The target was the small subunit of nitrite reductase (NAD(P)H) from Ferrimonas.

Target sequence: MSRYCTDWQDICALSELNPGEGVCALVQDQQLALFLLRSGQLFALDNHDPLGKANSVFRARVDEESRTLALEAAGQRRRYCLHSGRNLEQQEISLATFPVRVKNNRVQLALE

Starting minibinder sequence: MSKIELEFDYGNLKKLFEILGFPDAKPINKPKKKYTVTFEPTKNGLSLKIYEDGDSKPSAKFILLMSKKELKKFIKKFKKLSKKSKKKKKR

The two are predicted to dock like this:
């Protein structure tokens, strides 16, 4: 059975997102960081940064060329892959990622 | 309903986010004296933007899913928090 076919949640109009700027979405008590790239690609990740111990992923700087997020806190830089959520410096650490799509100019998200 | 704009101090901004259900959210980087928060209804809930200290560009944007009934309930609470911030200044 595929769980993904029945769980698409309508979130917002695509126009609510600006390329390169993270937005925090609260969906079913889950905090998510949404990122739209200039390419039109869309990513959704858990907003909690396990290394920074803060709900701040949506504030990350986006590197569209490498498709990575950069967070800085207390003089330390943390980078995560947008696609996989994997931390580039400590590869055993990762952010949860969620399927996300655009349909009829609407951002839709799959949660379990 | 139409766009609403309310003012908060730092402490009541934290309470706003506790009411919304994400007390560990990081809506701001450093405490400021005043925040302006806009609340704009959307098809599925609410779009929220935070402006620091009179800035014209928001420092953070949030999208929340909620029913229209929940939205009306929360707006009442948000207005009360905004009034408490202004009341504190008058004393």
């Amino acid at each position: 059975m595929s769980r993904y076919c029945t769980d698409w949640q309508d979130i917002c109009a695509l126009s609510e997102l600006n390329p390169g700027e993270g937005v925090c979405a609260l969906v079913q008590d889950q905090q998510l960081a949404l990122f739209l790239l200039r390419s039109g690609q869309l990513f959704a990740l858990d907003n909690h940064d396990p290394l920074g111990k803060a709900n701040s992923v949506f504030r990350a700087r986006v590197d569209e060329e490498s498709r990575t997020l950069a967070l800085e806190a207390a003089g330390q830089r943390r980078r995560y892959c947008l696609h996989s959520g994997r931390n580039l410096e400590q590869q055993e650490i990762s952010l949860a990622t969620f399927p996300v799509r655009v349909k009829n100019n609407r951002v839709q998200l799959a949660l379990e | 309903m139409s766009k609403i704009e309310l003012e908060f101090d730092y402490g009541n901004l934290k309470k706003l986010f506790e009411i919304l259900g994400f007390p560990d959210a990081k809506p701001i980087n450093k405490p400021k004296k005043k925040y302006t928060v806009t609340f704009e209804p959307t098809k599925n809930g609410l779009s929220l933007k935070i402006y620091e200290d009179g800035d014209s560009k928001p420092s953070a944007k949030f999208i929340l899913l909620m029913s229209k009934k929940e939205l009306k309930k929360f707006i009442k609470k948000f207005k009360k928090l905004s009034k408490k911030s202004k009341k504190k200044k008058k004393r």

All structures and effects of mutations described here were inferred from computational predictions rather than measured.

## Variant 1

The binder mutations F22L and F62Y replaced Phe22, which lay against target Leu26 and Gln31, and Phe62, which contacted target Cys24 and Phe58. Predicted binding was stronger, and this variant became the current lead. Leu22 touched only Gln31, while Tyr62 kept both contacts, leaving the gain without an obvious explanation.

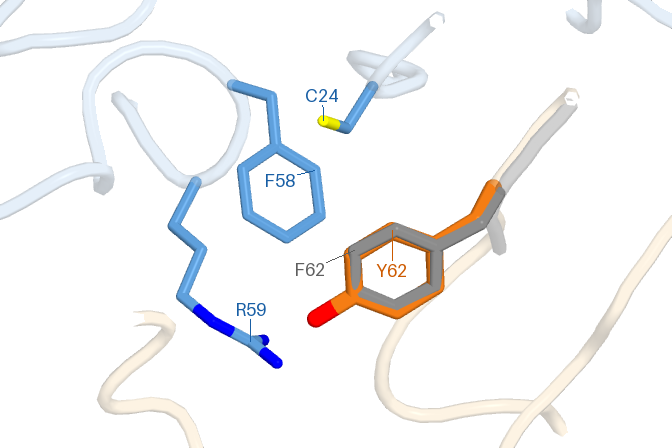
F62Y near target Cys24, Phe58 and Arg59, with the old side chain gray, the new one orange and target residues blue. In every panel, a dashed line is a polar contact in that particular model; the text goes by what most predictions agree on, which may be fewer bonds.

## Variant 2

This variant combined D24P, P27F, Y62F and L64K. Binder Asp24 had shared a backbone hydrogen bond with target Asn55, while Pro27 grazed target Arg59, Tyr62 contacted Cys24 and Phe58, and Leu64 contacted Leu26. It was predicted to bind more weakly and was dropped. Of these contacts, only the Asn55 bond disappeared, plausibly because proline has no amide hydrogen. Charged Lys64 may also have suited the nonpolar Leu26 poorly.

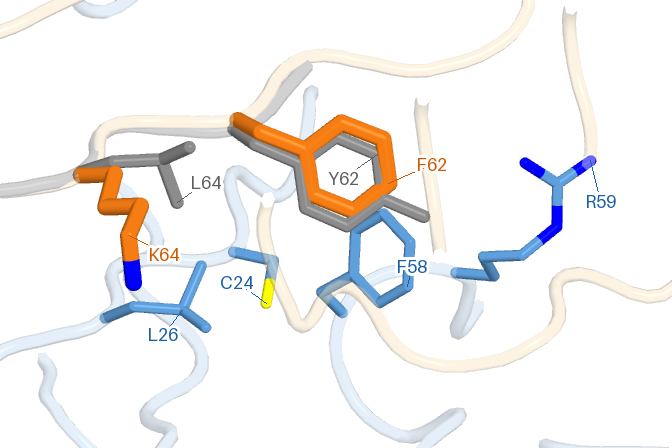
Y62F and L64K with target Cys24, Leu26, Phe58 and Arg59.

## Variant 3

E52P changed a binder residue with no stable target contact, and S59E replaced a serine whose backbone hydrogen-bonded to target Arg59. Predicted binding was essentially unchanged, so the current lead stood. Pro52 remained uninvolved, and Glu59 only brushed the arginine despite its complementary charge.

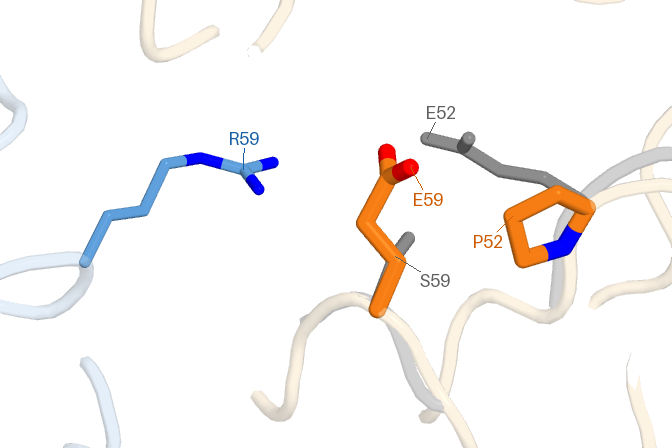
S59E and E52P with target Arg59.

## Variant 4

N44Y and S47D altered two hydrogen-bonding binder residues: Asn44 engaged the side chain and backbone of target Asp10, and Ser47 engaged target Glu16. The pair was expected to reduce affinity sharply and was discarded. Tyr44 made only glancing contacts, Asp47 placed a negative charge beside Glu16, and binder Lys61 lost its salt bridge to that glutamate. Lost hydrogen bonds and repulsion may both have contributed.

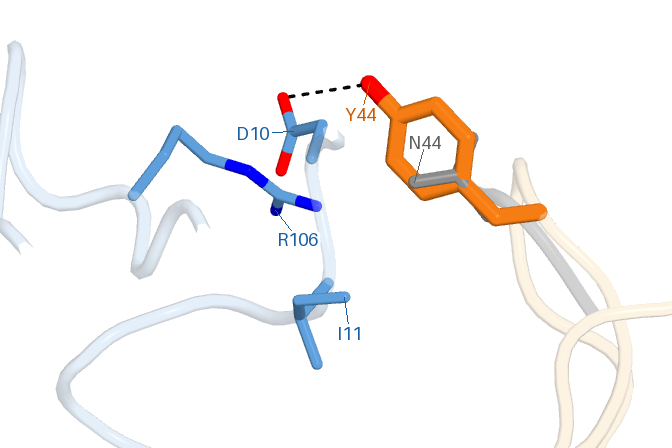
N44Y with target Asp10, Ile11 and Arg106.

## Variant 5

Next came P27Y, S47N, K61I and I63Y. Binder Pro27 had grazed target Arg59, Ser47 and Lys61 had bonded to Glu16, and Ile63 had nestled against Cys12, Glu16 and Ala25. The backbones of Lys61 and Ile63 also paired with the target's Cys24–Leu26 strand. Predicted binding was much weaker, and the variant was rejected. No reliable pose emerged, although charge loss at 61 and crowding at 63 were plausible causes.

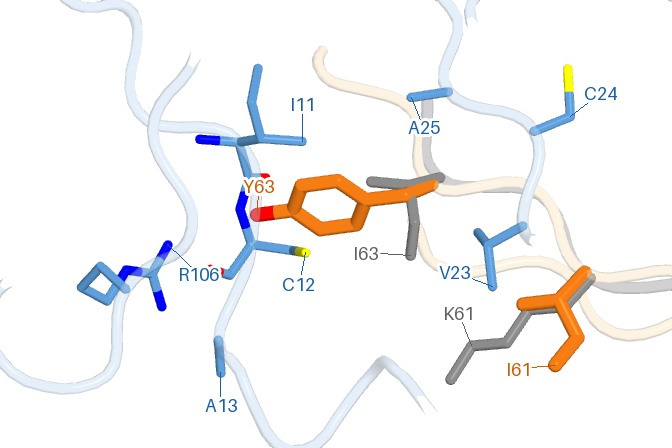
I63Y and K61I, laid onto the earlier design's pose, near target Ile11, Cys12, Val23, Cys24 and Ala25.

## Variant 6

P27R and Y62V replaced binder Pro27, at the edge of target Arg59, and Tyr62, which covered target Cys24 and Phe58. The variant was predicted to bind far more weakly and was not kept. Val62 no longer reached Phe58, suggesting a need for a larger side chain, though Arg27 also brought positive charge near Arg59.

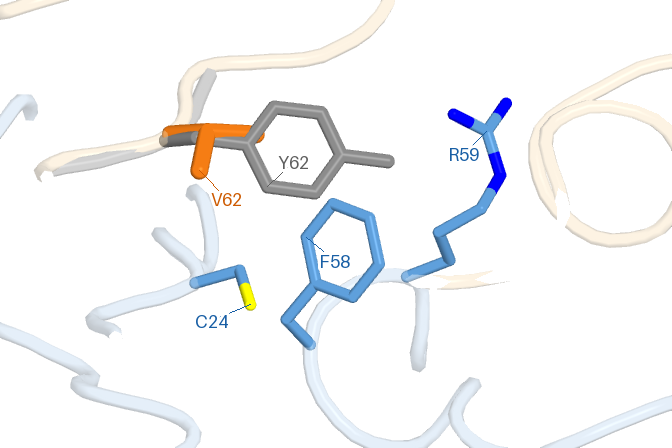
Y62V with target Cys24, Phe58 and Arg59.

## Variant 7

P23Y, D24G, S59E and A60S were introduced together. Binder Pro23 and Asp24 had made backbone hydrogen bonds to target Asn55, Ser59 had made one to Arg59, and Ala60 had touched Phe58. The combination was expected to enhance affinity and became the current lead. The Asn55 and Phe58 contacts survived, and the Tyr23 backbone also bonded to target Gln31. Target Arg59 gained a salt bridge from Glu59 and a hydrogen bond from Tyr62. Since S59E had given no benefit in variant 3, any contribution probably depended on the accompanying mutations.

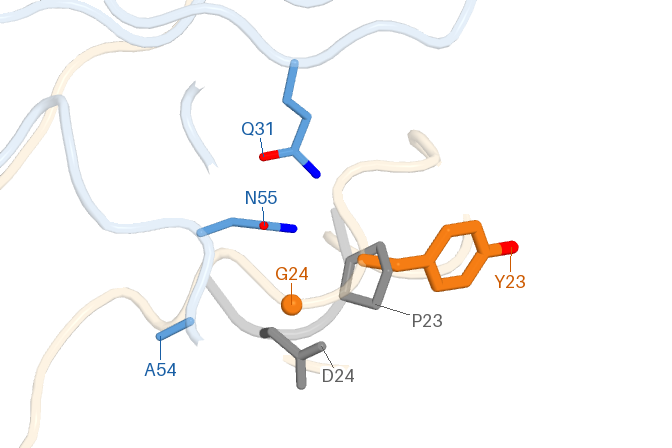
P23Y and D24G with target Gln31, Ala54 and Asn55.

## Variant 8

L20Y and L22F enlarged two binder leucines beside target Leu26, which Leu20 grazed and Leu22 now rested on. Predicted binding was weaker, and the leucines were retained. Phe22 still contacted Leu26, but Tyr20 had no stable partner and binder Gly24 lost its bond to target Asn55. The added bulk may have displaced the loop.

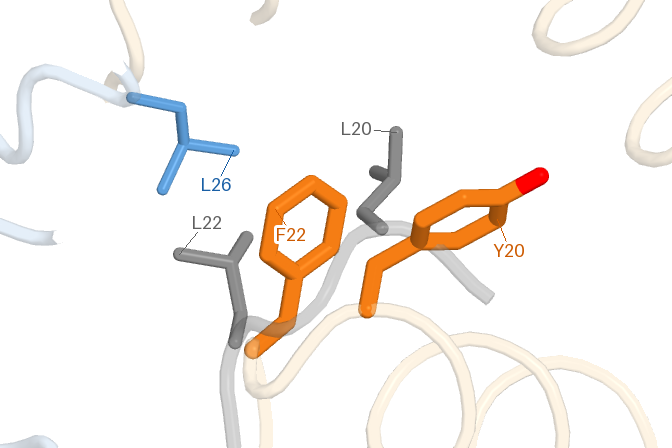
L22F and L20Y near target Leu26, with the old binder laid onto the new pose.

## Variant 9

This variant carried Y23F, Y62T, L64F and L65F. Binder Tyr23 had bonded to target Gln31 and Asn55, and Tyr62 had engaged Cys24, Phe58 and Arg59. Leu64 had contacted target Leu26, and Leu65 had contacted Gln9, Ile11 and Val27. A large drop in affinity was predicted, and the current lead stayed. The complex could not be modelled with confidence; losing the ring at 62 and enlarging 64 and 65 may have spoiled the strand's fit.

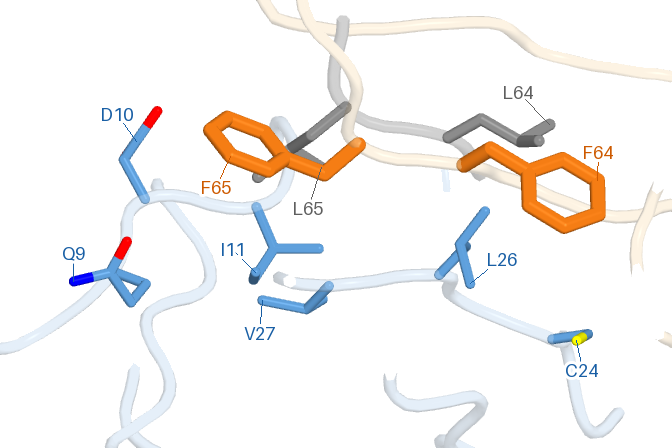
L65F and L64F with target Gln9, Asp10, Ile11, Cys24, Leu26 and Val27.

## Variant 10

Y62H alone replaced the binder tyrosine that contacted target Cys24 and Phe58 and hydrogen-bonded to Arg59. The variant was predicted to bind about as tightly and was not adopted. His62 preserved both packing contacts without the hydrogen bond, suggesting that a flat ring mattered more than the bond.

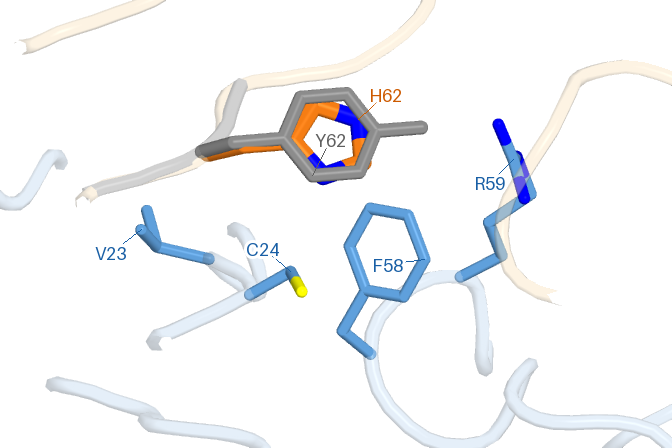
Y62H with target Val23, Cys24, Phe58 and Arg59.

## Variant 11

L22W, K43A, E59M and Y62F were combined. Binder Leu22 had contacted target Leu26, Lys43 had sat near the like-charged Arg106, and Glu59 and Tyr62 had both bonded to Arg59. Predicted binding was far weaker, and the variant was set aside. Trp22 shifted to target Phe58 and Arg59, binder Tyr23 and Gly24 let go of Asn55, and both side-chain bonds to Arg59 were lost. New hydrogen bonds elsewhere and removal of the like charge apparently did not compensate.

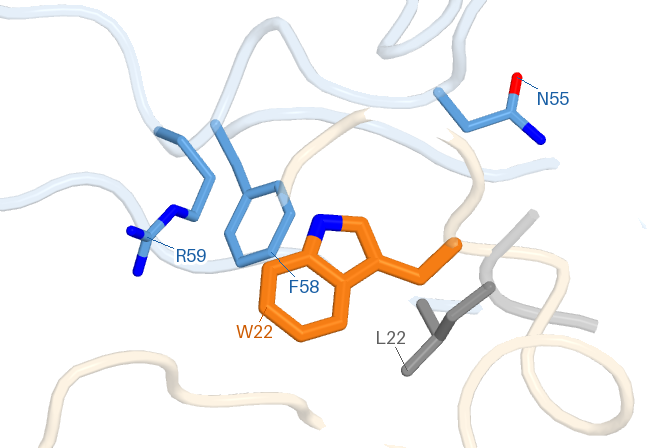
L22W near target Asn55, Phe58 and Arg59, with the old binder laid onto the new pose.

## Variant 12

G24H, A25S, S60Q and Y62H came next. Binder Gly24 had bonded to target Asn55, Ala25 had brushed Gln31 and Asn55, Ser60 and Tyr62 had contacted Phe58, and Tyr62 had bonded to Arg59. The set was expected to reduce affinity substantially and was discarded. His24 and Ser25 added hydrogen bonds and the Phe58 packing persisted, so the contacts offered little explanation. Because Y62H alone had been tolerated, the larger residues at 24, 25 or 60 were likelier causes.

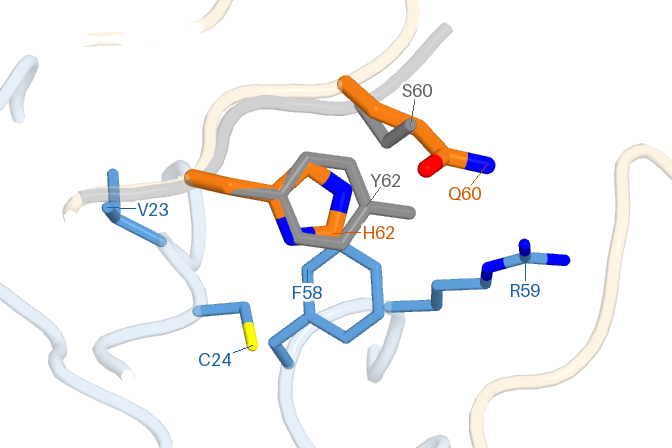
Y62H and S60Q with target Val23, Cys24, Phe58 and Arg59.

## Variant 13

L64V shortened the binder side chain resting on target Leu26. This variant was predicted to bind more tightly and became the current lead. Val64 kept that contact, and neighbouring Ile63 gained one with target Val23. Valine's preference for β-strands may have steadied the segment that paired with the target.

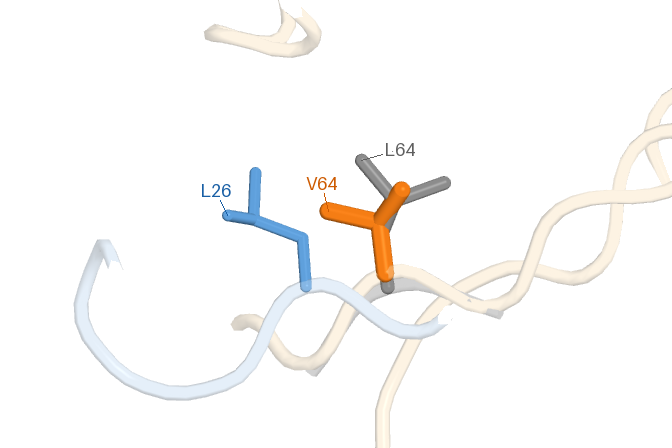
L64V with target Leu26.

## Variant 14

T42I replaced a binder loop threonine that lightly touched target Glu16. Predicted affinity barely moved, and the threonine was kept. Ile42 merely skimmed target Ile11, Cys12 and Glu16, probably too loosely for its hydrophobicity to help.

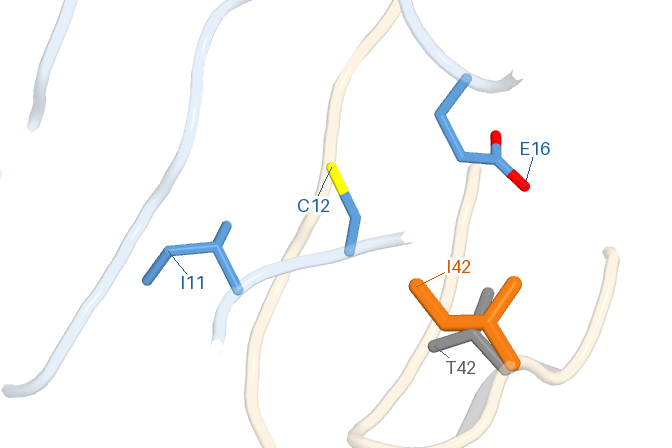
T42I with target Ile11, Cys12 and Glu16.

## Variant 15

This variant combined Y23F, P27L, K61I and L65D. Binder Tyr23 had bonded to target Gln31 and Asn55, Pro27 had grazed Arg59, Lys61 had formed the Glu16 salt bridge, and Leu65 had contacted Gln9, Ile11 and Val27. Predicted binding was much weaker, and the variant was dropped. The binder adopted a different pose, with Ile61 taking the strand-pairing site formerly held by Ile63, and Phe23 and Asp65 largely disengaged. Removing a charged anchor and charging a hydrophobic one may have shifted the strand register.

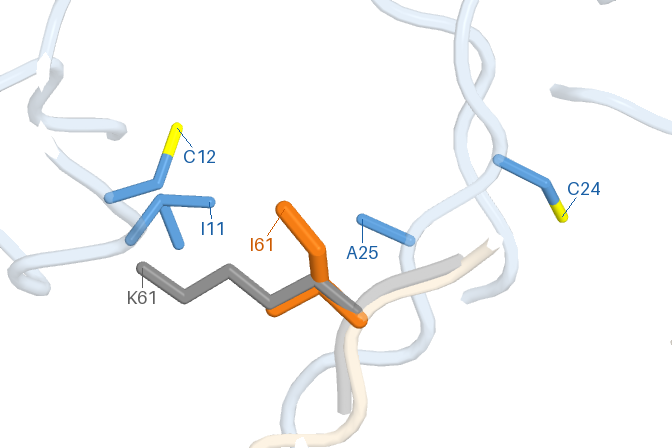
K61I near target Ile11, Cys12, Cys24 and Ala25, with the old binder laid onto the new pose.

## Variant 16

N29A trimmed a binder loop residue that had no stable target contact. Expected affinity was about the same, and the current lead remained. Ala29 also made no lasting contact, consistent with a position outside the interface.

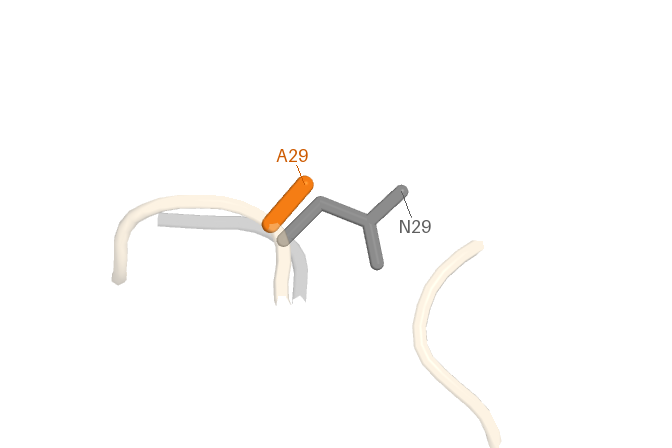
N29A, with no target residue close enough to be drawn.

## Variant 17

L22Q and Y23R replaced binder Leu22, on target Leu26, and Tyr23, whose backbone bonded to target Gln31 and Asn55. The variant was predicted to bind much more weakly and was rejected. Gln22 still touched Leu26, but Arg23 disengaged, binder Ala25 lost a backbone bond to target Arg59, and Ile63 lost contact with target Val23 and Ala25. The more polar loop may have seated poorly, loosening the nearby strand.

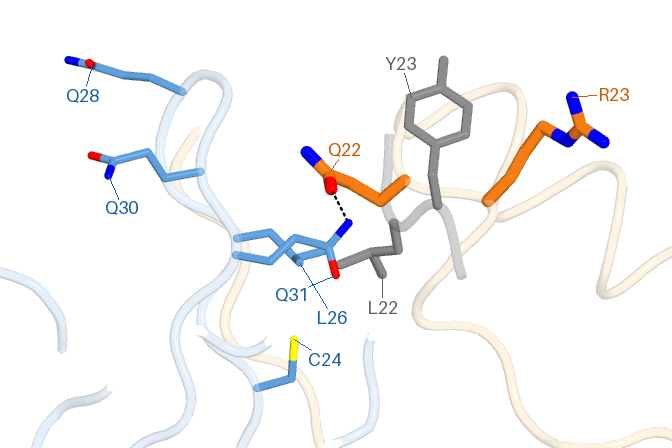
L22Q and Y23R with target Cys24, Leu26, Gln28, Gln30 and Gln31.

## Final design and target preferences

The best design was variant 13, carrying F22L, P23Y, D24G, S59E, A60S, F62Y and L64V. It had a confidently modelled interface and was predicted to bind far more tightly than the starting design.

Final sequence: MSKIELEFDYGNLKKLFEILGLYGAKPINKPKKKYTVTFEPTKNGLSLKIYEDGDSKPESKYIVLMSKKELKKFIKKFKKLSKKSKKKKKR

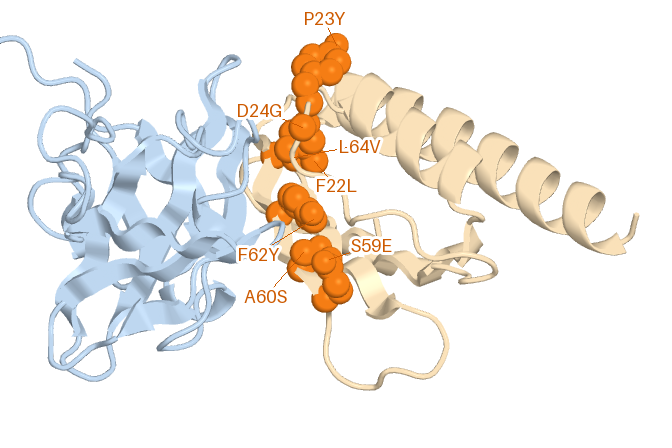
The final complex, with the target pale blue, the binder pale orange and side chains differing from the start as orange spheres.

The predictions favored a binder strand at positions 61–65 paired with target Cys24–Leu26. Its preferred side chains were lysine at 61 for target Glu16, a tyrosine or histidine ring at 62 for Cys24 and Phe58, and aliphatic residues at 63–65, with valine preferred to leucine at 64.

Around this strand, the favored designs had Asn44 and Ser47 hydrogen-bonding to target Asp10 and Glu16, Glu59 pairing with target Arg59, and a small residue at 60. A Leu22–Tyr23–Gly24 binder loop contacted target Leu26 and anchored its backbone to Gln31 and Asn55.

The predictions argued against acid beside target Glu16, loss of the charge at binder position 61, small residues at 62, bulky or charged ones at 63–65, and large aromatics at 20 and 22. Most of these mutations were tested only in combination, so their individual effects remained uncertain.